The starting design is an 88-residue minibinder that lays two helices against a largely helical surface of its target, a transposase from Oscillospiraceae (possibly a single domain of it).

Target sequence: MKRTKRKLVIFSQSQWERVCKCAKALKMKPATYIRNMSLHKEWKCYNGEDICFPLKIINHIGTDMNMILKVAESTNSEHLEKLRELKKQFEDYRSIFYRYYSQLLNDA

Starting design: GKLPKAILFFLKIIAEVIGYLAKILKSLKKKKKAKTKKGKKAEKQLSKAAKRTREDLKKLFRPFIRRARDNPEFRRRLRRMYNEIFGN

The predicted pose of the binder on its target:
Amino acid sequence: MKRTKRKLVIFSQSQWERVCKCAKALKMKPATYIRNMSLHKEWKCYNGEDICFPLKIINHIGTDMNMILKVAESTNSEHLEKLRELKKQFEDYRSIFYRYYSQLLNDA
Amino acid sequence: GKLPKAILFFLKIIAEVIGYLAKILKSLKKKKKAKTKKGKKAEKQLSKAAKRTREDLKKLFRPFIRRARDNPEFRRRLRRMYNEIFGN
């Protein structure tokens, strides 16, 4: 389908600032963000922080888990193998969440 | 669906990491190597990571509870898990 429809949508200053902040966090233009969010019925976002904030936190935890593993290795911890298992499980689930959010954002 | 179960399991993994972190910190403090420059640095790094990971996990529950607005059972399970991890 080569035809597009255009609509004017009015935002308050604070609403638009929230939209731009969320779009920036997901590395997309505001219009793309608006279209993706309006089309994803299963992931309703009451503000952009509910979508991009979890991804940011998940990545931050991953960085800390890498440091935890390095210290466990250097101290020859008896828990090292369990931590390696947990890190592998964490990375597997992080990939699932990242793919899911990417699908939500690209279905438009 | 499958996504609520995946979220609950993911949060459990992070909680287990925090638990093992506490065990490693306790073990490190018992050893005389904890008094060396290298051992004190390792203990400080682990303590910082433990605090940040615990706070990050706590913050992660809020958006998932908000996301579960239309799923009362999932929302209840998230709140129960939060209380088990962070309650007294």

The binder's first helix runs from target Tyr100 past Tyr93, Phe90 and Leu86 to His79 and Thr75. The second returns along target Ile68, Asp64, Ile57 and Pro54. Every verdict on binding comes from a prediction of the interface, so structures and outcomes alike are computed, not measured.

The first trial pairs Ala6Phe with Ser27Glu, and the modelled interaction gets stronger. Binder Ala6 touches only target Tyr93, whereas phenylalanine also reaches Ile96, Phe97 and Leu104. Position 27, previously without a steady partner, hydrogen-bonds to target Ser77 and the Glu78 backbone, despite the like charge. Binder Leu3 loses target Tyr100. Either replacement may supply the gain, and both are carried forward.

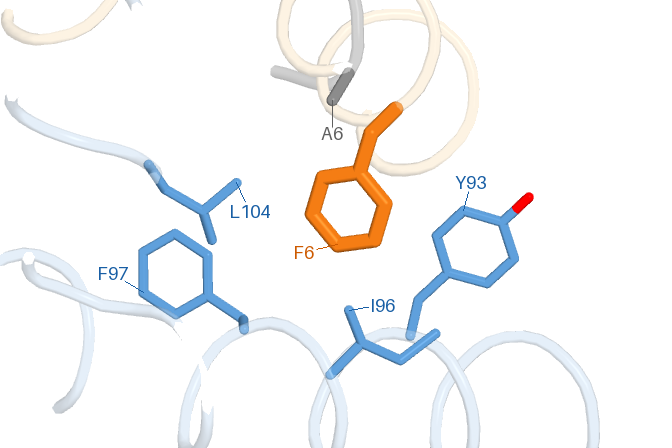
Ala6Phe beside target Tyr93, Ile96, Phe97 and Leu104, with the old side chain gray, the new one orange and target residues blue. Throughout, dashed lines are the polar contacts of just the one model drawn; only those that persist from model to model count as bonds in the text.

Lys2Tyr with Arg52Tyr is predicted to be neutral against the best design so far. Position 2 has no steady contact either way. Binder Arg52 gives up a salt bridge to target Asp64, and tyrosine only grazes Asp64 and His60, suggesting that the bridge is dispensable. Neither is kept.

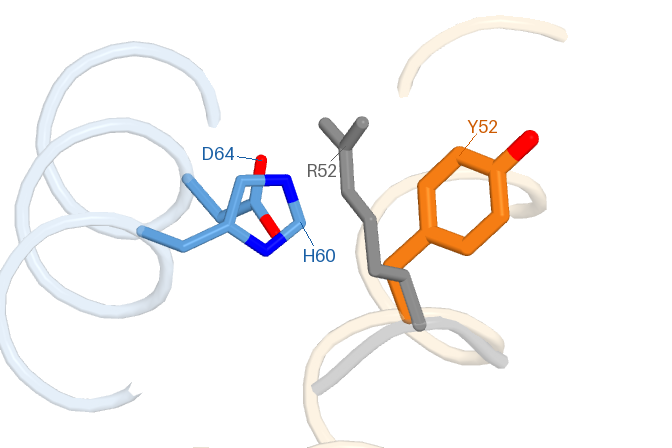
Arg52Tyr beside target His60 and Asp64.

Ala49Ser, Phe64His and Ile65Met together are predicted to impair binding severely and are dropped. Beforehand, binder Ala49 rests on target Asp64 and binder Phe64 on target Phe97, while position 65 has no steady contact. Added polarity may spoil this packing, but the variant cannot be placed reliably.

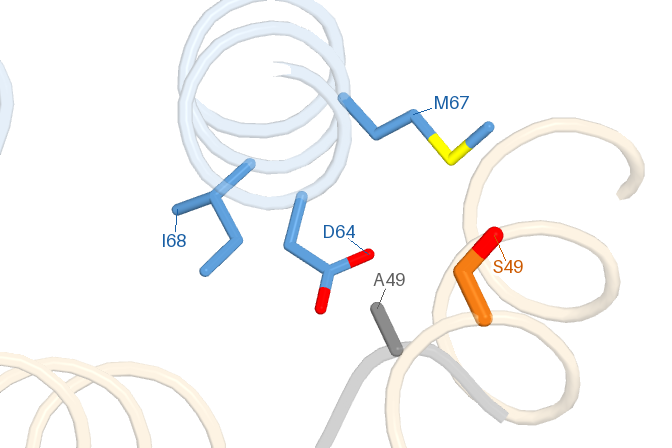
Ala49Ser with target Asp64, Met67 and Ile68.

With Phe9Val and Ile13Met, the modelled interaction is about unchanged. Valine still meets target Tyr93, and methionine, like isoleucine, lies against target Gln89, Phe90 and Tyr93. Both sites seem to accept other nonpolar shapes, and the design stays as it was.

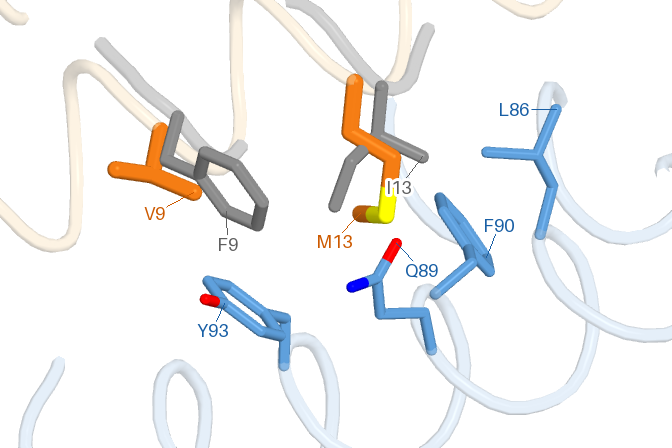
Ile13Met and Phe9Val near target Leu86, Gln89, Phe90 and Tyr93.

Phe9Trp with Leu60Asp makes the design far less likely to bind, by the model, and is discarded. Tryptophan retains target Tyr93. Binder Leu60 covers target Pro54, Ile57 and Ile58, but aspartate instead meets target Phe53 and forms a salt bridge with target Lys56. The binder shifts, and its Ile14 loses target Phe90. The new ion pair probably cannot repay the lost hydrophobic packing.

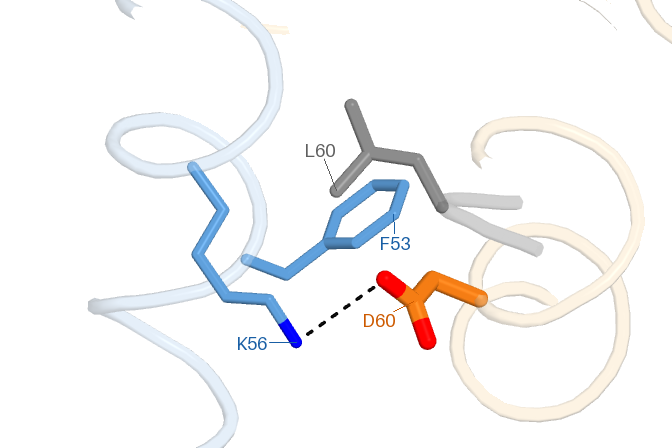
Leu60Asp near target Phe53 and Lys56, with the old binder laid onto the new pose.

Lys31Arg alone is predicted to be harmless. The lysine, in a binder loop, hydrogen-bonds to the backbone of target Thr75, and arginine reaches that of Asn76 too. Binder Asp56 also gains a hydrogen bond to target His60. Competition from water may make such bonds worth little, and the replacement is not adopted.

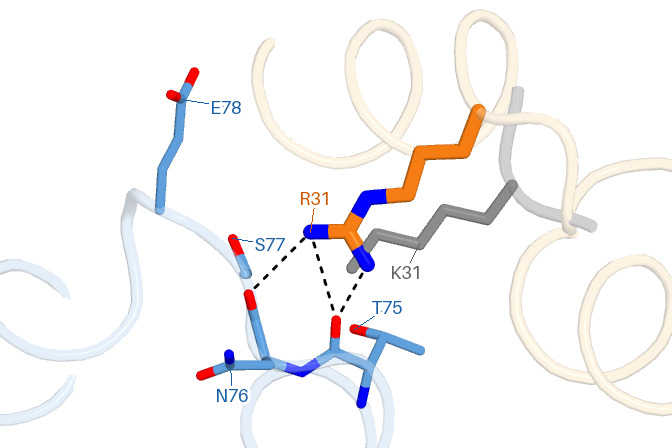
Lys31Arg beside target Thr75, Asn76, Ser77 and Glu78.

Ile13Thr and Lys59Tyr leave predicted binding about level and are set aside. Threonine keeps target Phe90 and Tyr93 while trading Gln89 for Leu86, perhaps because its branched shape resembles isoleucine. At position 59, lysine and tyrosine both merely brush target Ile57.

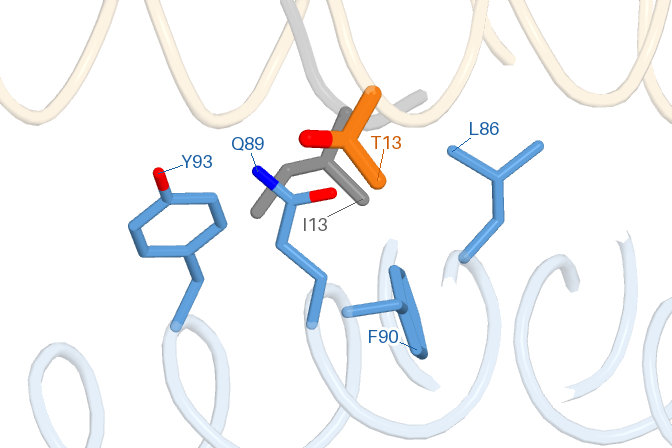
Ile13Thr among target Leu86, Gln89, Phe90 and Tyr93.

Combining Phe10Glu with Arg67Pro is predicted to be highly deleterious, and no dependable complex emerges. Binder Phe10 normally nests among target Ile58, Phe90, Tyr93, Arg94 and Phe97, while binder Arg67 touches target Leu105 and Ala108 and hydrogen-bonds to the former's backbone. Burying a carboxylate is costly and proline disrupts helices, so either could be responsible. Both are dropped.

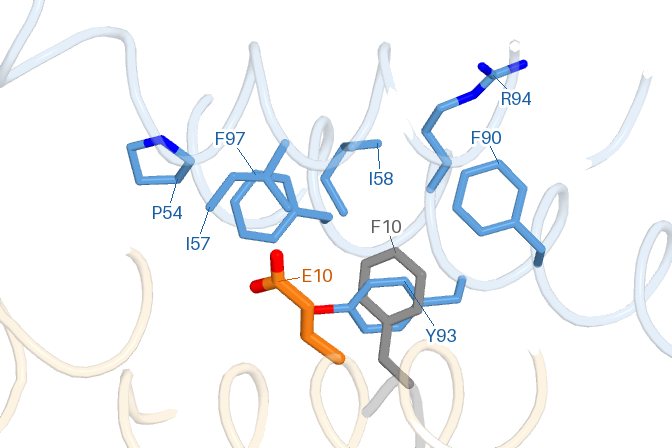
Phe10Glu with target Ile58, Phe90, Tyr93, Arg94 and Phe97.

For Lys23Gln with Pro63Met, the prediction is neutral. Glutamine lies on target His79 as lysine does, and methionine adds target Phe53 to proline's contact with Pro54. Binder Lys59 also settles against target Ile57. The extra contact brings no evident benefit, and the pair is not retained.

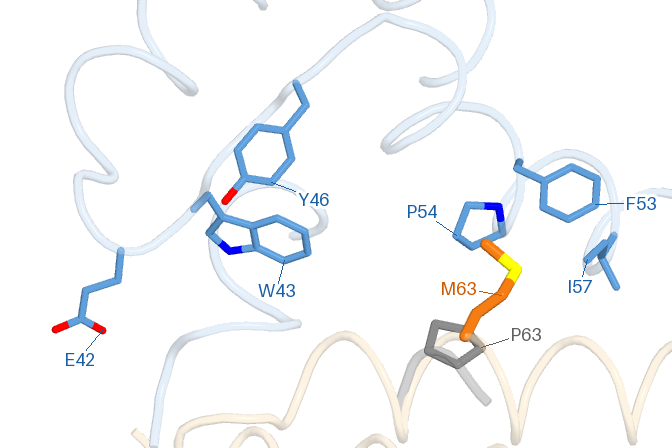
Pro63Met near target Phe53, Pro54 and Ile57.

Under Glu27Val, Lys31Leu and Arg67Met, the modelled interaction gets much weaker. Positions 27 and 31 lose their hydrogen bonds to target Ser77, Glu78 and Thr75 and find no steady substitute. Methionine meets target Tyr101 in place of Leu105 and Ala108, and binder Phe10 loses target Phe97. Removing several polar anchors at once plausibly explains the decline, and all three replacements are rejected.

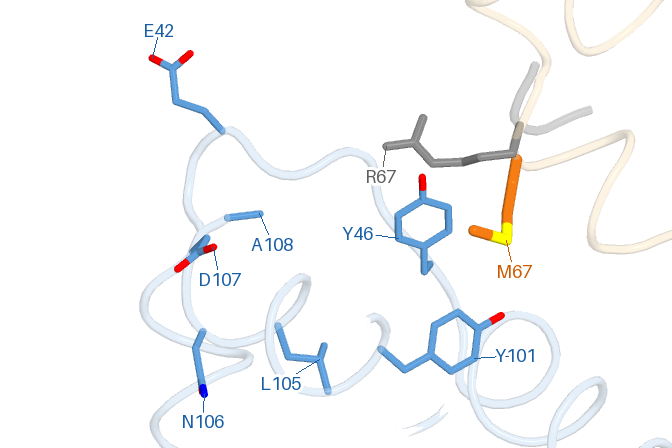
Arg67Met near target Tyr101, Leu105 and Ala108.

Ile13Met with Ile24Val is about as likely to bind as the best design so far, by the model, and is not kept. Methionine loses target Tyr93, and valine only skims target His79 and Leu83, where isoleucine packs. A new salt bridge from binder Glu16 to target Lys82 may compensate.

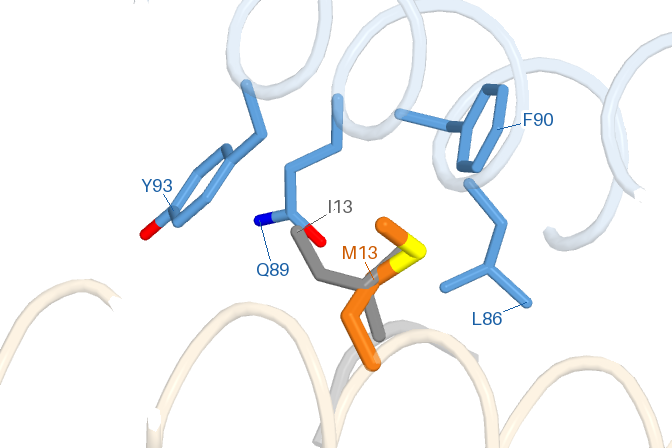
Ile13Met beside target Leu86, Gln89, Phe90 and Tyr93.

Ile24Phe with Lys31Arg is predicted to improve binding, and both are carried forward. Where isoleucine meets target His79 and Leu83, the ring spans Val71, Ala72, Ser77 and Leu83, although binder Leu46 loses Val71. Arginine keeps the hydrogen bond to target Thr75, rests against it and adds the Asn76 backbone. Since Lys31Arg alone is neutral, fuller packing by phenylalanine is the likelier cause.

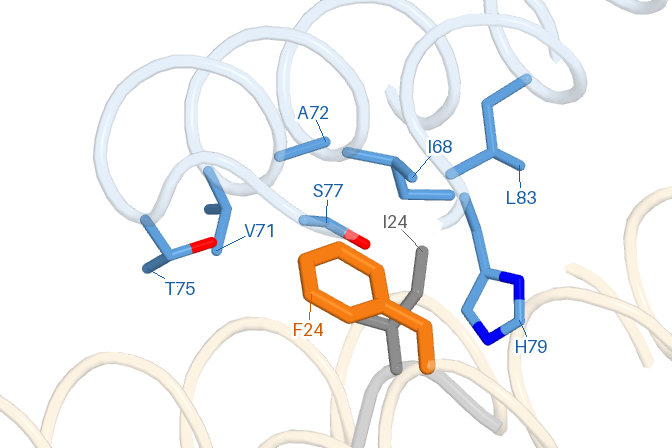
Ile24Phe among target Val71, Ala72, Ser77, His79 and Leu83.

Ile14Val, Glu27Pro and Leu60Arg are jointly predicted to be very harmful and are discarded. They shorten a side chain lying on target Ile61 and Phe90, swap the partner of target Ser77 for a helix breaker, and bring charge to target Pro54, Ile57 and Ile58. With no trustworthy bound arrangement, these possible causes cannot be separated.

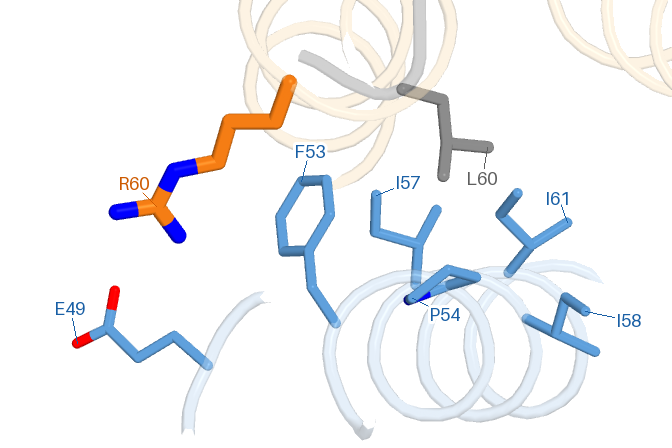
Leu60Arg with target Phe53, Pro54, Ile57, Ile58 and Ile61.

Glu16Phe and Asp56Phe weaken the modelled interaction and are not adopted. Position 16 still touches target Leu86. Position 56 keeps target Ile57 and Ile61, adds His60 and no longer puts a negative charge near Asp64. These seemingly favorable contacts do not explain the result.

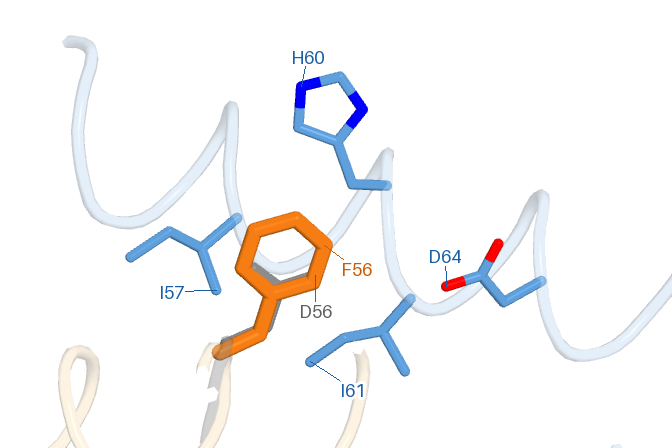
Asp56Phe beside target Ile57, His60, Ile61 and Asp64.

Phe6Asn is predicted to be neutral. Asparagine keeps target Tyr93 but loses Ile96, while binder Ile7 gains target Phe97 and binder Arg66 pairs with target Asp50. Phenylalanine stays, but its ring appears dispensable, hinting that Ser27Glu matters more in the first trial.

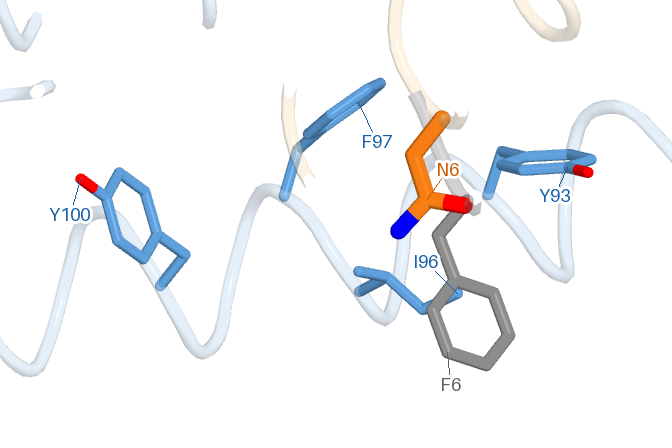
Phe6Asn near target Tyr93, Ile96, Phe97 and Tyr100.

With Phe10Trp, Glu16Trp and Ala49Arg, the design is much less likely to bind, by the model, which finds no convincing placement. All three enlarge side chains already in contact: position 10 with the cluster around target Phe90, position 16 with target Leu86, and position 49 with target Ile68. Crowding is a reasonable guess, and none is kept.

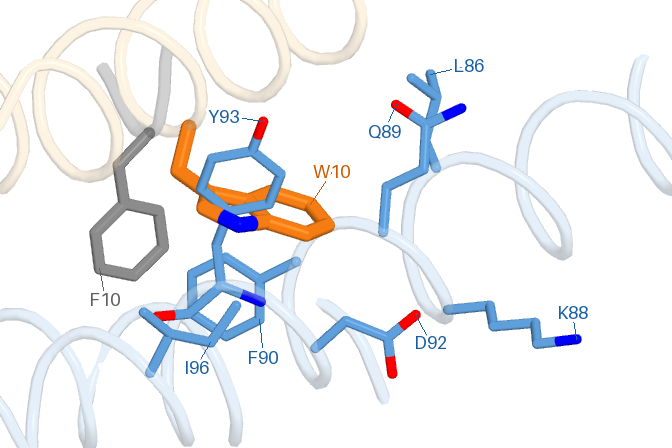
Phe10Trp near target Gln89, Phe90, Tyr93 and Ile96, with the variant laid onto the earlier design's pose.

Tyr20Val is predicted to be beneficial and is carried forward. Tyrosine lies on target His79 and Lys82, whereas valine meets His79 and Leu83, and binder Phe24 now reaches His79 too. This lone replacement earns the credit, perhaps because a compact side chain lets the neighboring ring seat more closely.

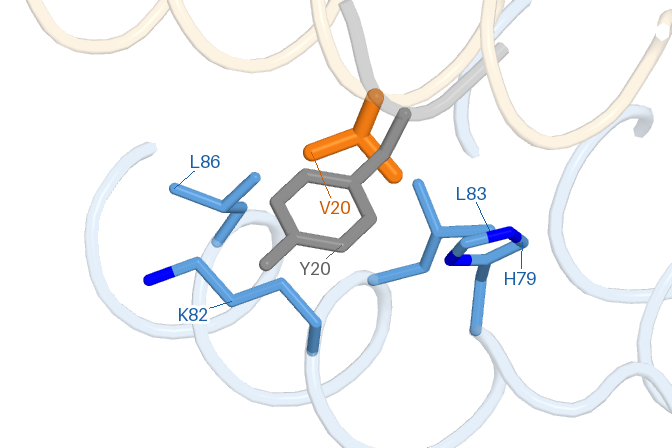
Tyr20Val beside target His79, Lys82, Leu83 and Leu86.

Ile13Leu, Leu21Gln and Lys23Ser together strengthen the modelled interaction and are kept. Position 13 retains target Gln89, Phe90 and Tyr93, and position 21 retains target Ile68. Position 23 stays on target His79 and adds a hydrogen bond to it through the binder backbone. Binder Val20 gains target Lys82 and Leu86, and binder Phe24 gains target Ile68, although binder Arg31 releases target Asn76. The helix may fit more snugly, but no single replacement can be credited.

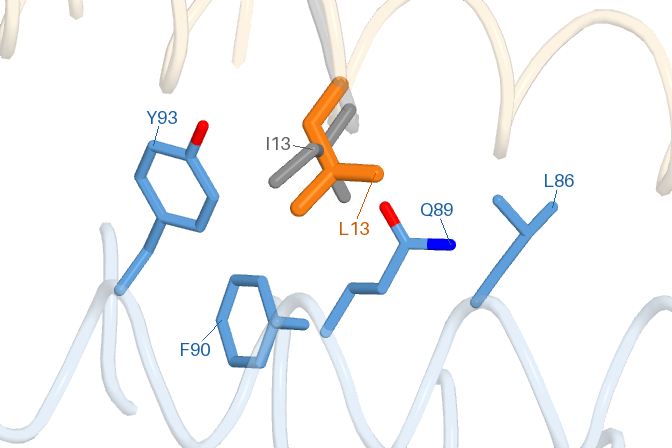
Ile13Leu among target Leu86, Gln89, Phe90 and Tyr93.

This design is the best overall, with a confidently modelled interface and far better predicted binding than the start. It carries Ala6Phe, Ile13Leu, Tyr20Val, Leu21Gln, Lys23Ser, Ile24Phe, Ser27Glu and Lys31Arg.

Final design: GKLPKFILFFLKLIAEVIGVQASFLKELKKRKKAKTKKGKKAEKQLSKAAKRTREDLKKLFRPFIRRARDNPEFRRRLRRMYNEIFGN

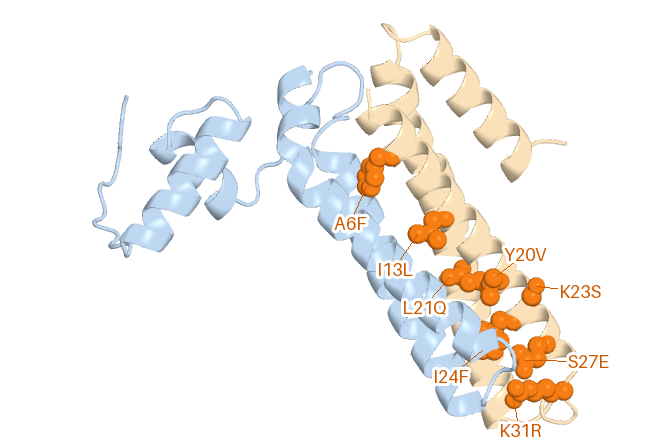
The whole final complex, target pale blue and binder pale orange, with side chains that differ from the start as orange spheres.

Against this target, the predictions favor a hydrophobic face with polar anchors at its edge. Binder Phe10, Ile14 and Leu60 cover the surface around target Pro54, Ile58, Ile61 and Phe90. Near target His79 and Leu83, the preference is for compact valine at binder position 20 beside an aromatic ring at 24, with hydrogen-bonding side chains at 27 and 31 facing target Thr75 to Glu78. Binder positions 6, 9, 13, 23, 52, 59 and 63 are more forgiving.

The predictions disfavor combinations that put charge at binder position 10 or 60, add polarity at 49 and 64, enlarge 10, 16 and 49 together, introduce helical prolines, or exchange the polar anchors or the acids at 16 and 56 for nonpolar groups. Each of these cautions rests on replacements made together, so it applies more firmly to the combination than to any one member.